An antibody against this site on the TfoX N-terminal domain-containing protein faces a mixed chemical problem: it must cover exposed methionine, phenylalanine and proline side chains while accommodating the charged groups and backbone beside them. All structures and binding outcomes described here are computational predictions, not measurements.

Target: MSMPRPDEEMKQFFAAVMPSDPHIHIRPMFGNLAGFINGNMFVGLYGQQIFIRLPEDERSRLVEQEGASLFSPMPGKPMKEYVTLPEQWRETPDTITTWIEQSLQWVSAMPEKIPAKKKPSTKKSKDV

Starting antibody Fv: VH: QVQLVQSGAEVKKPGASVKVSCKASGYTSTFYVMNWMRQAPGQGLEWMGWIFAYNRDITYADKFQGRVTFTLDTSISTAYMELSRLRSDDTAVYYCAREDFGPGIDAYYWGQGTLVTVSS VL: DVVMTQSPLSLPVTLGQPASISCRSSQSLLHFFGINVLHWYLQKPGQSPQLLIYLASNRASGVPDRFSGSGSGTDFTLKISRVEAEDVGVYYCMQDFDDPPTFGQGTKLEIK

The two are predicted to dock like this:
């Protein structure tokens, strides 16, 4: 199964709907994009879909009432804690930003996740 | 679609520095990753690190930490790799390799390579 | 670091015959998105490496269909169904699952 690929317009849209919090780190993800806070992923772009990490009650509300879906890049194996935002919300981008902010708030309270890789290599040569 | 052209071969003495440029032409985007690799004569490929053009986030390979610097000049679509305190075992062909994903675009484009020779 | 082990390191092949190259990683390359982050490159004599297969099984643009990739987790295979003279060079597998990305030792394919 091949990964979907966002076009340039969708990548720029994803960047535009992100909250302006300077602690958010957007990183490449196999041709897609993901947003991290304190080392924890909370939002991402998967092809033309935006997904966010939310607690169960908020995920259930979005799926049942707003037309969201479980985020399932592998068919039949939805990722725990994630939901794909409705495609029609691209016409109301402030709605997307609001829900990304809800995810950011929730995930920011989680313990910092230290990458399994090297900790000192991230931007160390440019810190001065 | 994307073409990467690197600066020309260089001969350096031990202890000097070298700065290799990698200029992109064709399709341009701020959402690309530029990798740097090298290949010593008769040897395999070795990854030196990467830079994400969007936010300038950098990862250097541990072996080169403290000796290598990556920079970008997006106004001329050019990436730079500078390696300092050169040793004779830094003699290699240095490659830039750009990850760029989109409709009809495959994962990686490689520059032609830049031979850096370090000798007394 | 993830160690990538290729076999064989030298592969003499008769024109028109199949060839197979094995690549094994010291840890699983299967990402939670269900993809294997393993790429195959060919470096022809005097040239820079060119991508053949990305994400274990996807042919890069312009790569003939006689090239195929398979495998998952720790064991991966590149196959050439019918070797042609232009296929001469060194083949590398590369993992991009974990930093640092690492390469196999290379497999030199030659026509015998």
């Amino acid at each position: 199964m091949s990964m979907p690929r966002p076009d340039e317009e969708m990548k720029q849209f994803f960047a535009a709907v992100m909250p302006s919090d300077p602690h958010i780190h957007i990183r490449p993800m196999f041709g897609n994009l993901a947003g991290f806070i304190n080392g924890n992923m909370f939002v991402g772009l998967y092809g033309q879909q935006i997904f966010i990490r939310l607690p169960e009650d908020e995920r259930s509300r979005l799926v049942e009432q707003e037309g969201a879906s479980l985020f399932s890049p592998m068919p039949g194996k939805p990722m725990k804690e994630y939901v794909t935002l409705p495609e029609q919300w691209r016409e109301t981008p402030d709605t997307i930003t609001t829900w990304i902010e809800q995810s950011l708030q929730w995930v920011s309270a989680m313990p910092e996740k230290i990458p399994a890789k090297k900790k000192p290599s991230t931007k160390k040569s440019k810190d001065v | 679609q994307v073409q990467l052209v690197q600066s020309g071969a260089e001969v350096k003495k031990p202890g000097a520095s070298v700065k290799v440029s990698c200029k992109a032409s064709g399709y341009t985007s701020t959402f690309y990753v530029m990798n740097w690799m090298r290949q010593a004569p008769g040897q395999g490929l070795e990854w030196m690190g990467w830079i994400f053009a969007y936010n300038r986030d950098i990862t250097y390979a541990d072996k080169f930490q403290g000796r290598v610097t990556f920079t970008l000049d997006t106004s001329i679509s050019t990436a730079y790799m500078e390696l300092s305190r050169l040793r004779s075992d830094d003699t290699a062909v240095y490659y830039c390799a750009r990850e760029d994903f989109g409709p009809g675009i495959d994962a990686y484009y490689w520059g032609q390579g830049t031979l850096v020779t370090v000798s007394s | 670091d993830v160690v990538m082990t290729q076999s064989p390191l030298s592969l003499p092949v008769t024109l028109g015959q199949p060839a197979s190259i094995s690549c094994r990683s010291s840890q699983s390359l299967l990402h939670f998105f269900g993809i294997n982050v393993l790429h195959w490159y060919l470096q022809k004599p005097g040239q820079s490496p060119q991508l053949l297969i990305y994400l274990a099984s996807n042919r890069a643009s312009g790569v003939p269909d006689r090239f195929s990739g398979s495998g998952s987790g720790t064991d991966f295979t590149l196959k050439i169904s019918r070797v042609e003279a232009e296929d001469v060079g060194v083949y590398y597998c590369m993992q991009d699952f974990d930093d640092p990305p690492t390469f196999g030792q290379g497999t030199k394919l030659e026509i015998k």

Residues are numbered sequentially along each chain, not by an antibody scheme. Each mutant is compared with the parent sequence, the best design at that point.

Light-chain Ile35Pro replaces a CDR-L1 residue that rests against target Met3 and Phe30. Predicted affinity is essentially unchanged, and the substitution is not kept. Proline retains only Met3, suggesting that this position's contact with Phe30 is dispensable.

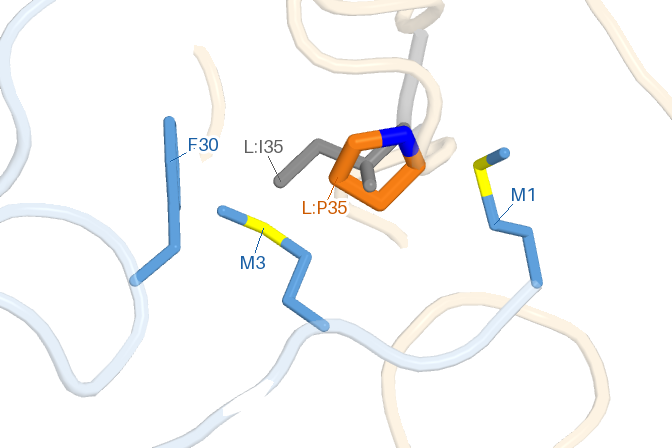
Light-chain Ile35Pro, with the old side chain in gray, the new one in orange and target Met1, Met3 and Phe30 in blue. Dashes in these pictures mark polar contacts in a single prediction; only those that persist from model to model count as bonds in the text.

Light-chain Val37Met lengthens another side chain touching target Phe30. This mutant is predicted to bind worse. Methionine still meets Phe30, and light-chain Phe33 now does too, so the contacts do not explain the loss.

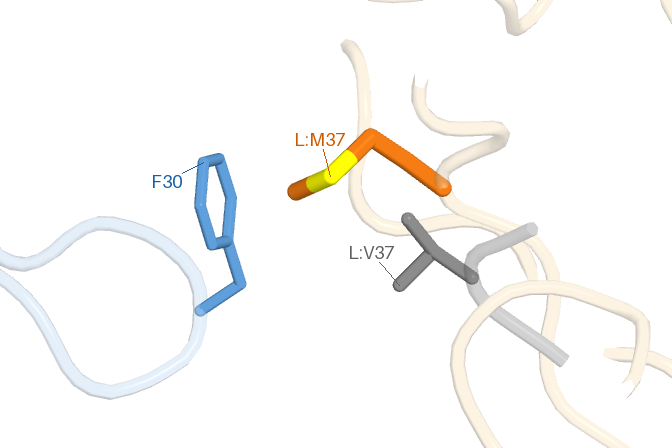
Light-chain Val37Met beside target Phe30.

In CDR-H2, heavy-chain Asn55Val alters a residue that hydrogen-bonds to the backbone of target Ile26. Predicted affinity falls sharply, and no reliable binding geometry emerges. Valine's side chain cannot form that bond, which may help position the loop against the target strand.

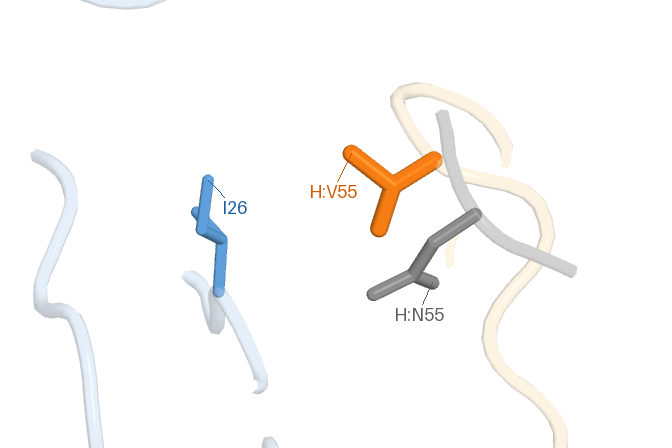
Heavy-chain Asn55Val beside target Ile26.

Heavy-chain Phe52Arg and Asn55Leu together replace the ring lying against target Arg27 and Pro28 and the amide bonded to target Ile26. The pair is predicted to weaken binding greatly, and the antibody cannot be placed with confidence. Loss of the hydrogen bond and repulsion from Arg27 are plausible causes that this mutant cannot separate.

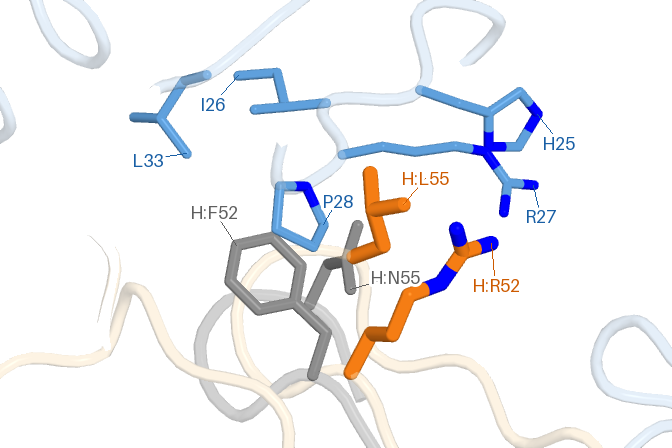
Heavy-chain Phe52Arg and Asn55Leu, superimposed on the parent pose, with target His25, Ile26, Arg27, Pro28 and Leu33.

Light-chain Phe33Met changes a residue nestled among target Met3, Met29, Phe71, Pro73 and Met79. The substitution is predicted to impair binding. The antibody shifts, methionine trades Met79 for target Tyr46, and heavy-chain Phe52 reaches target Ile26. A rigid ring probably fills this hydrophobic patch better than a flexible chain.

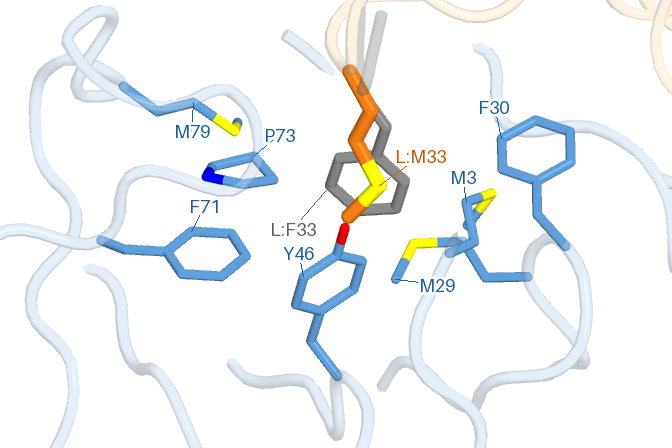
Light-chain Phe33Met among target Met3, Met29, Tyr46, Phe71, Pro73 and Met79.

Heavy-chain Asn55Leu, at the position bonded to target Ile26, is next paired with light-chain Phe97Glu, where the original residue has no persistent target contact. The mutant is expected to be a much weaker binder and yields no dependable complex. Glutamate may contribute, but every mutant lacking heavy-chain Asn55 fares similarly, pointing to the lost backbone bond.

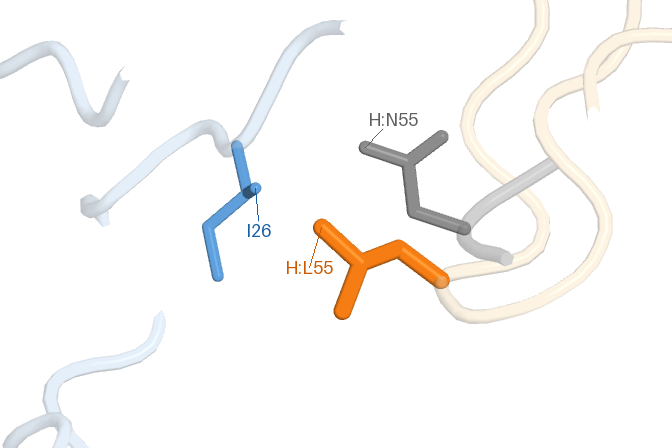
Heavy-chain Asn55Leu beside target Ile26.

Heavy-chain Tyr27Asn and light-chain Gly34Ile affect residues that only graze target Glu8 and Met74, respectively. Predicted affinity falls steeply, leaving the binding geometry uncertain. Such marginal contacts do not account for this; either original residue may instead support the shape of its loop.

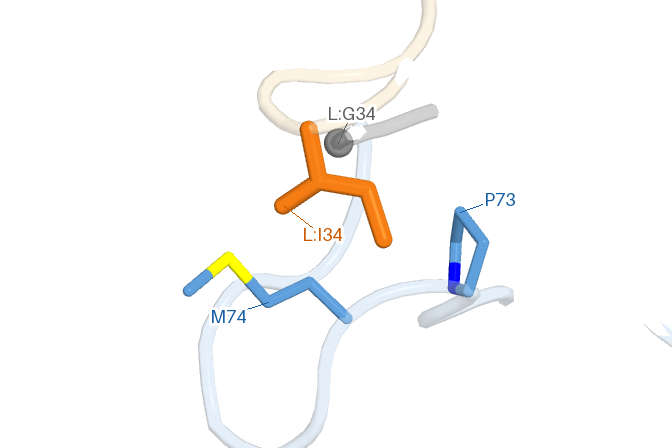
Light-chain Gly34Ile near target Pro73 and Met74.

Heavy-chain Phe31Ile exchanges a CDR-H1 ring that lies across target Lys11 and Gln12 in a helix and Leu33 in a strand. The mutant is predicted to bind far worse, with no trustworthy pose. The shorter, branched isoleucine may be unable to span both elements.

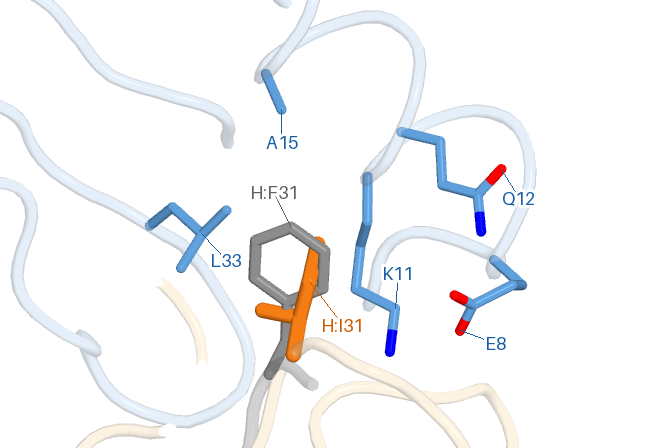
Heavy-chain Phe31Ile with target Glu8, Lys11, Gln12, Ala15 and Leu33.

Heavy-chain Phe52Leu and Phe101Pro come together. The former phenylalanine touches target Arg27 and Pro28; the latter, in CDR-H3, covers target Phe30 and Gly31 and bonds through its backbone to target Lys11. The combination is predicted to weaken binding. In a shifted pose, leucine meets target His25 and Arg27, while proline keeps the Lys11 bond and touches target Pro28 and Leu33. Heavy-chain Tyr27 and Phe31 gain contacts, but heavy-chain Ser29 and Asn55 lose their hydrogen bonds to target Glu8 and Ile26, which may outweigh those gains.

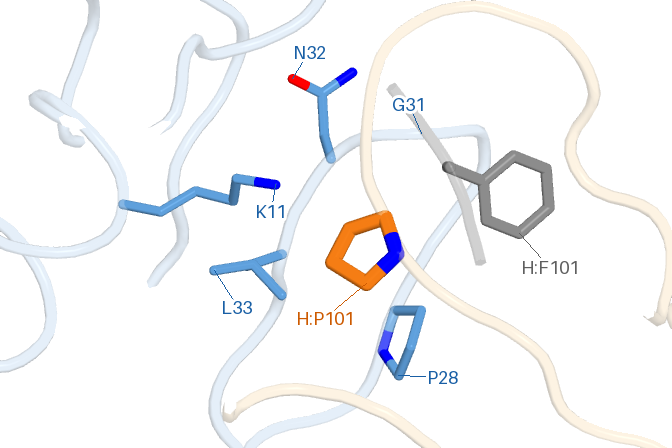
Heavy-chain Phe101Pro, with the parent superimposed on the new pose, near target Lys11, Pro28, Gly31 and Leu33.

Light-chain Asp98Gly removes a CDR-L3 carboxylate that brushes target Lys117. Predicted affinity holds level, and the parent sequence stands. Glycine makes no lasting contact, so the original interaction probably contributes little.

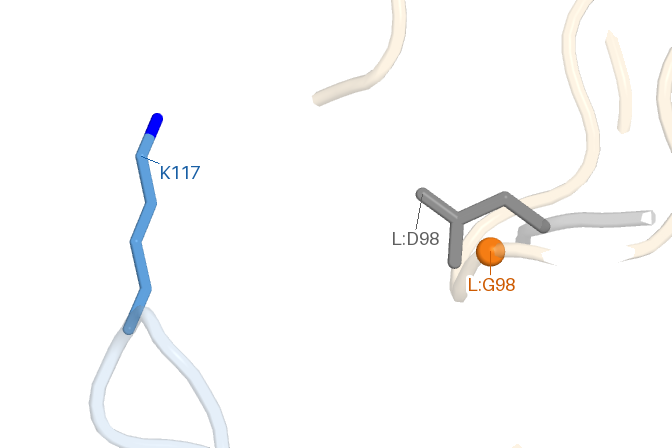
Light-chain Asp98Gly near target Lys117.

Light-chain Phe32Tyr and Ile35Tyr replace a ring touching target Met41 and Met79 and the side chain touching target Met3 and Phe30. The mutant is predicted to bind about equally well and is not carried forward. Light-chain Tyr32 retains Met79, while Tyr35 retains Met3 and hydrogen-bonds to target Tyr46. Elsewhere, heavy-chain Pro103 gains target Pro6 and light-chain Phe33 loses target Met3. These gains and losses may cancel.

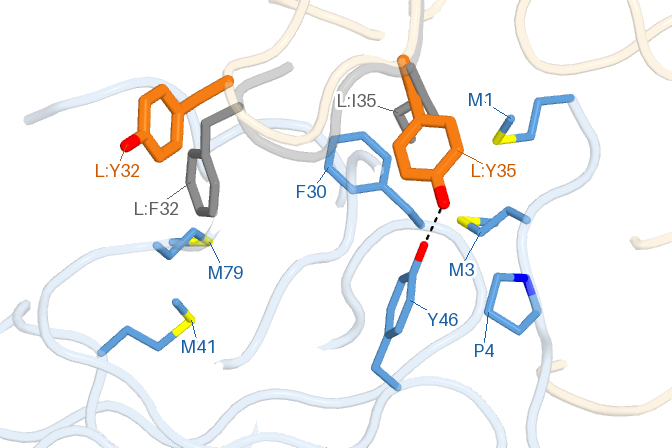
Light-chain Phe32Tyr and Ile35Tyr with target Met3, Phe30, Met41, Tyr46 and Met79.

Heavy-chain Phe101Leu changes the residue contacting target Lys11, Phe30 and Gly31, alongside heavy-chain Tyr108Glu at a position without stable target contact. Predicted affinity rises, and both substitutions enter the parent sequence. As the pose shifts, leucine preserves the backbone bond to Lys11 and settles against target Pro28, Gly31 and Leu33; glutamate remains unengaged. Leucine may fit this nonpolar surface better, although an indirect effect of glutamate cannot be excluded.

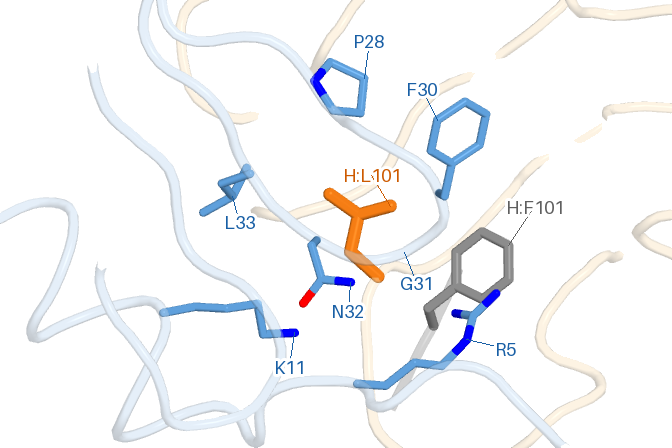
Heavy-chain Phe101Leu with target Lys11, Pro28, Phe30, Gly31 and Leu33.

Heavy-chain Tyr54Leu replaces a CDR-H2 ring resting on Ala15 of the target helix. The result is expected to be a weaker binder. Leucine contacts target Ile26 instead, and heavy-chain Thr59 gains a hydrogen bond to target Arg27, while heavy-chain Ser29 loses its bond to target Glu8. Tyrosine may therefore help seat the antibody against the helix.

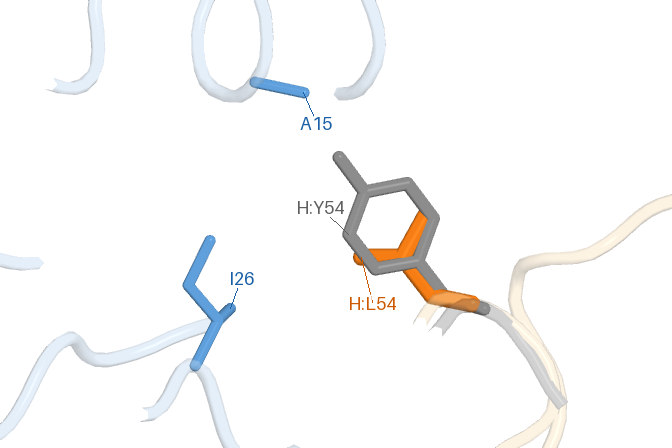
Heavy-chain Tyr54Leu with target Ala15 and Ile26.

Light-chain Phe32Pro alters a residue that, in the current parent sequence, touches target Met79. The substitution is predicted to improve binding and is kept. Proline contacts target Val128 instead. Its constrained backbone may favor a useful CDR-L1 shape, since the exchange of contacts alone offers no clear explanation.

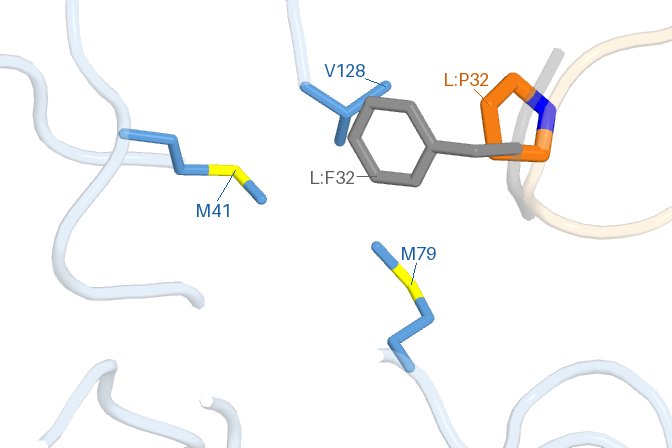
Light-chain Phe32Pro with target Met41, Met79 and Val128.

Heavy-chain Tyr54Arg places a charged residue where the ring meets target Ala15. It is predicted to impair binding severely, and the complex is no longer well defined. Taken with the leucine result, this suggests that the surface suits an aromatic ring and tolerates a flexible cation particularly poorly.

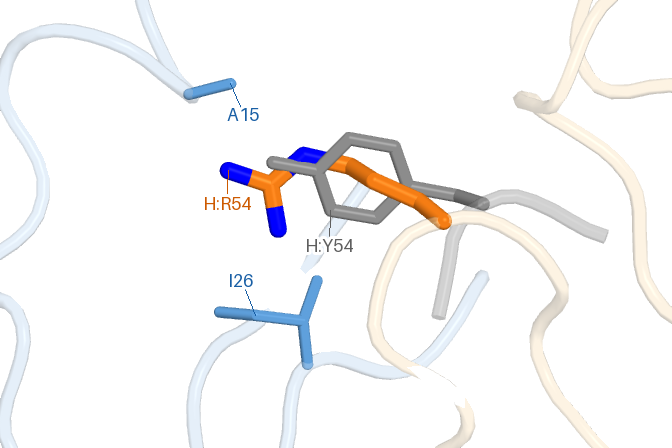
Heavy-chain Tyr54Arg with target Ala15 and Ile26.

The best design overall carries heavy-chain Phe101Leu and Tyr108Glu with light-chain Phe32Pro. It is predicted to bind far better than the starting antibody, and its interface is modelled with confidence.

Final antibody Fv: VH: QVQLVQSGAEVKKPGASVKVSCKASGYTSTFYVMNWMRQAPGQGLEWMGWIFAYNRDITYADKFQGRVTFTLDTSISTAYMELSRLRSDDTAVYYCAREDLGPGIDAEYWGQGTLVTVSS VL: DVVMTQSPLSLPVTLGQPASISCRSSQSLLHPFGINVLHWYLQKPGQSPQLLIYLASNRASGVPDRFSGSGSGTDFTLKISRVEAEDVGVYYCMQDFDDPPTFGQGTKLEIK

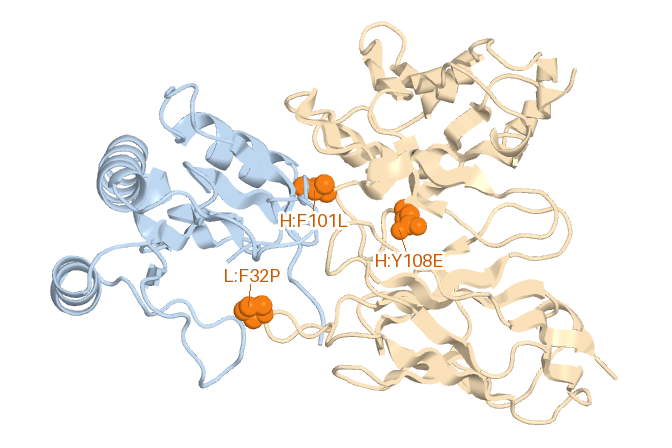
The final complex, with the target in pale blue, the antibody in pale orange and side chains that differ from the start as orange spheres.

Against the target's helix and strands, the predictions favor aromatic rings at heavy-chain positions 31 and 54 and an asparagine at 55 to bond with the backbone of target Ile26. Heavy-chain Val33, Trp50 and Phe52 surround target Pro28, and heavy-chain Asp57 forms a salt bridge with target Arg27, though none is tested alone. Leucine at heavy-chain 101, favored together with glutamate at 108, joins this nonpolar cluster while keeping its backbone bond to target Lys11. The final model also shows polar contacts from CDR-H3 to target Arg5 and from CDR-L3 to target Lys123, whose contributions are untested.

On the light chain, the predictions favor phenylalanine at 33 for the methionine-rich patch, compact valine at 37 and proline at 32, while positions 35 and 98 tolerate the changes tried. They argue against methionine at light-chain 33 or 37, aliphatic replacements at heavy-chain 31, 54 or 55, and arginine at heavy-chain 54. They also caution against changing heavy-chain Tyr27 and light-chain Gly34 together, however slight their starting contacts appear.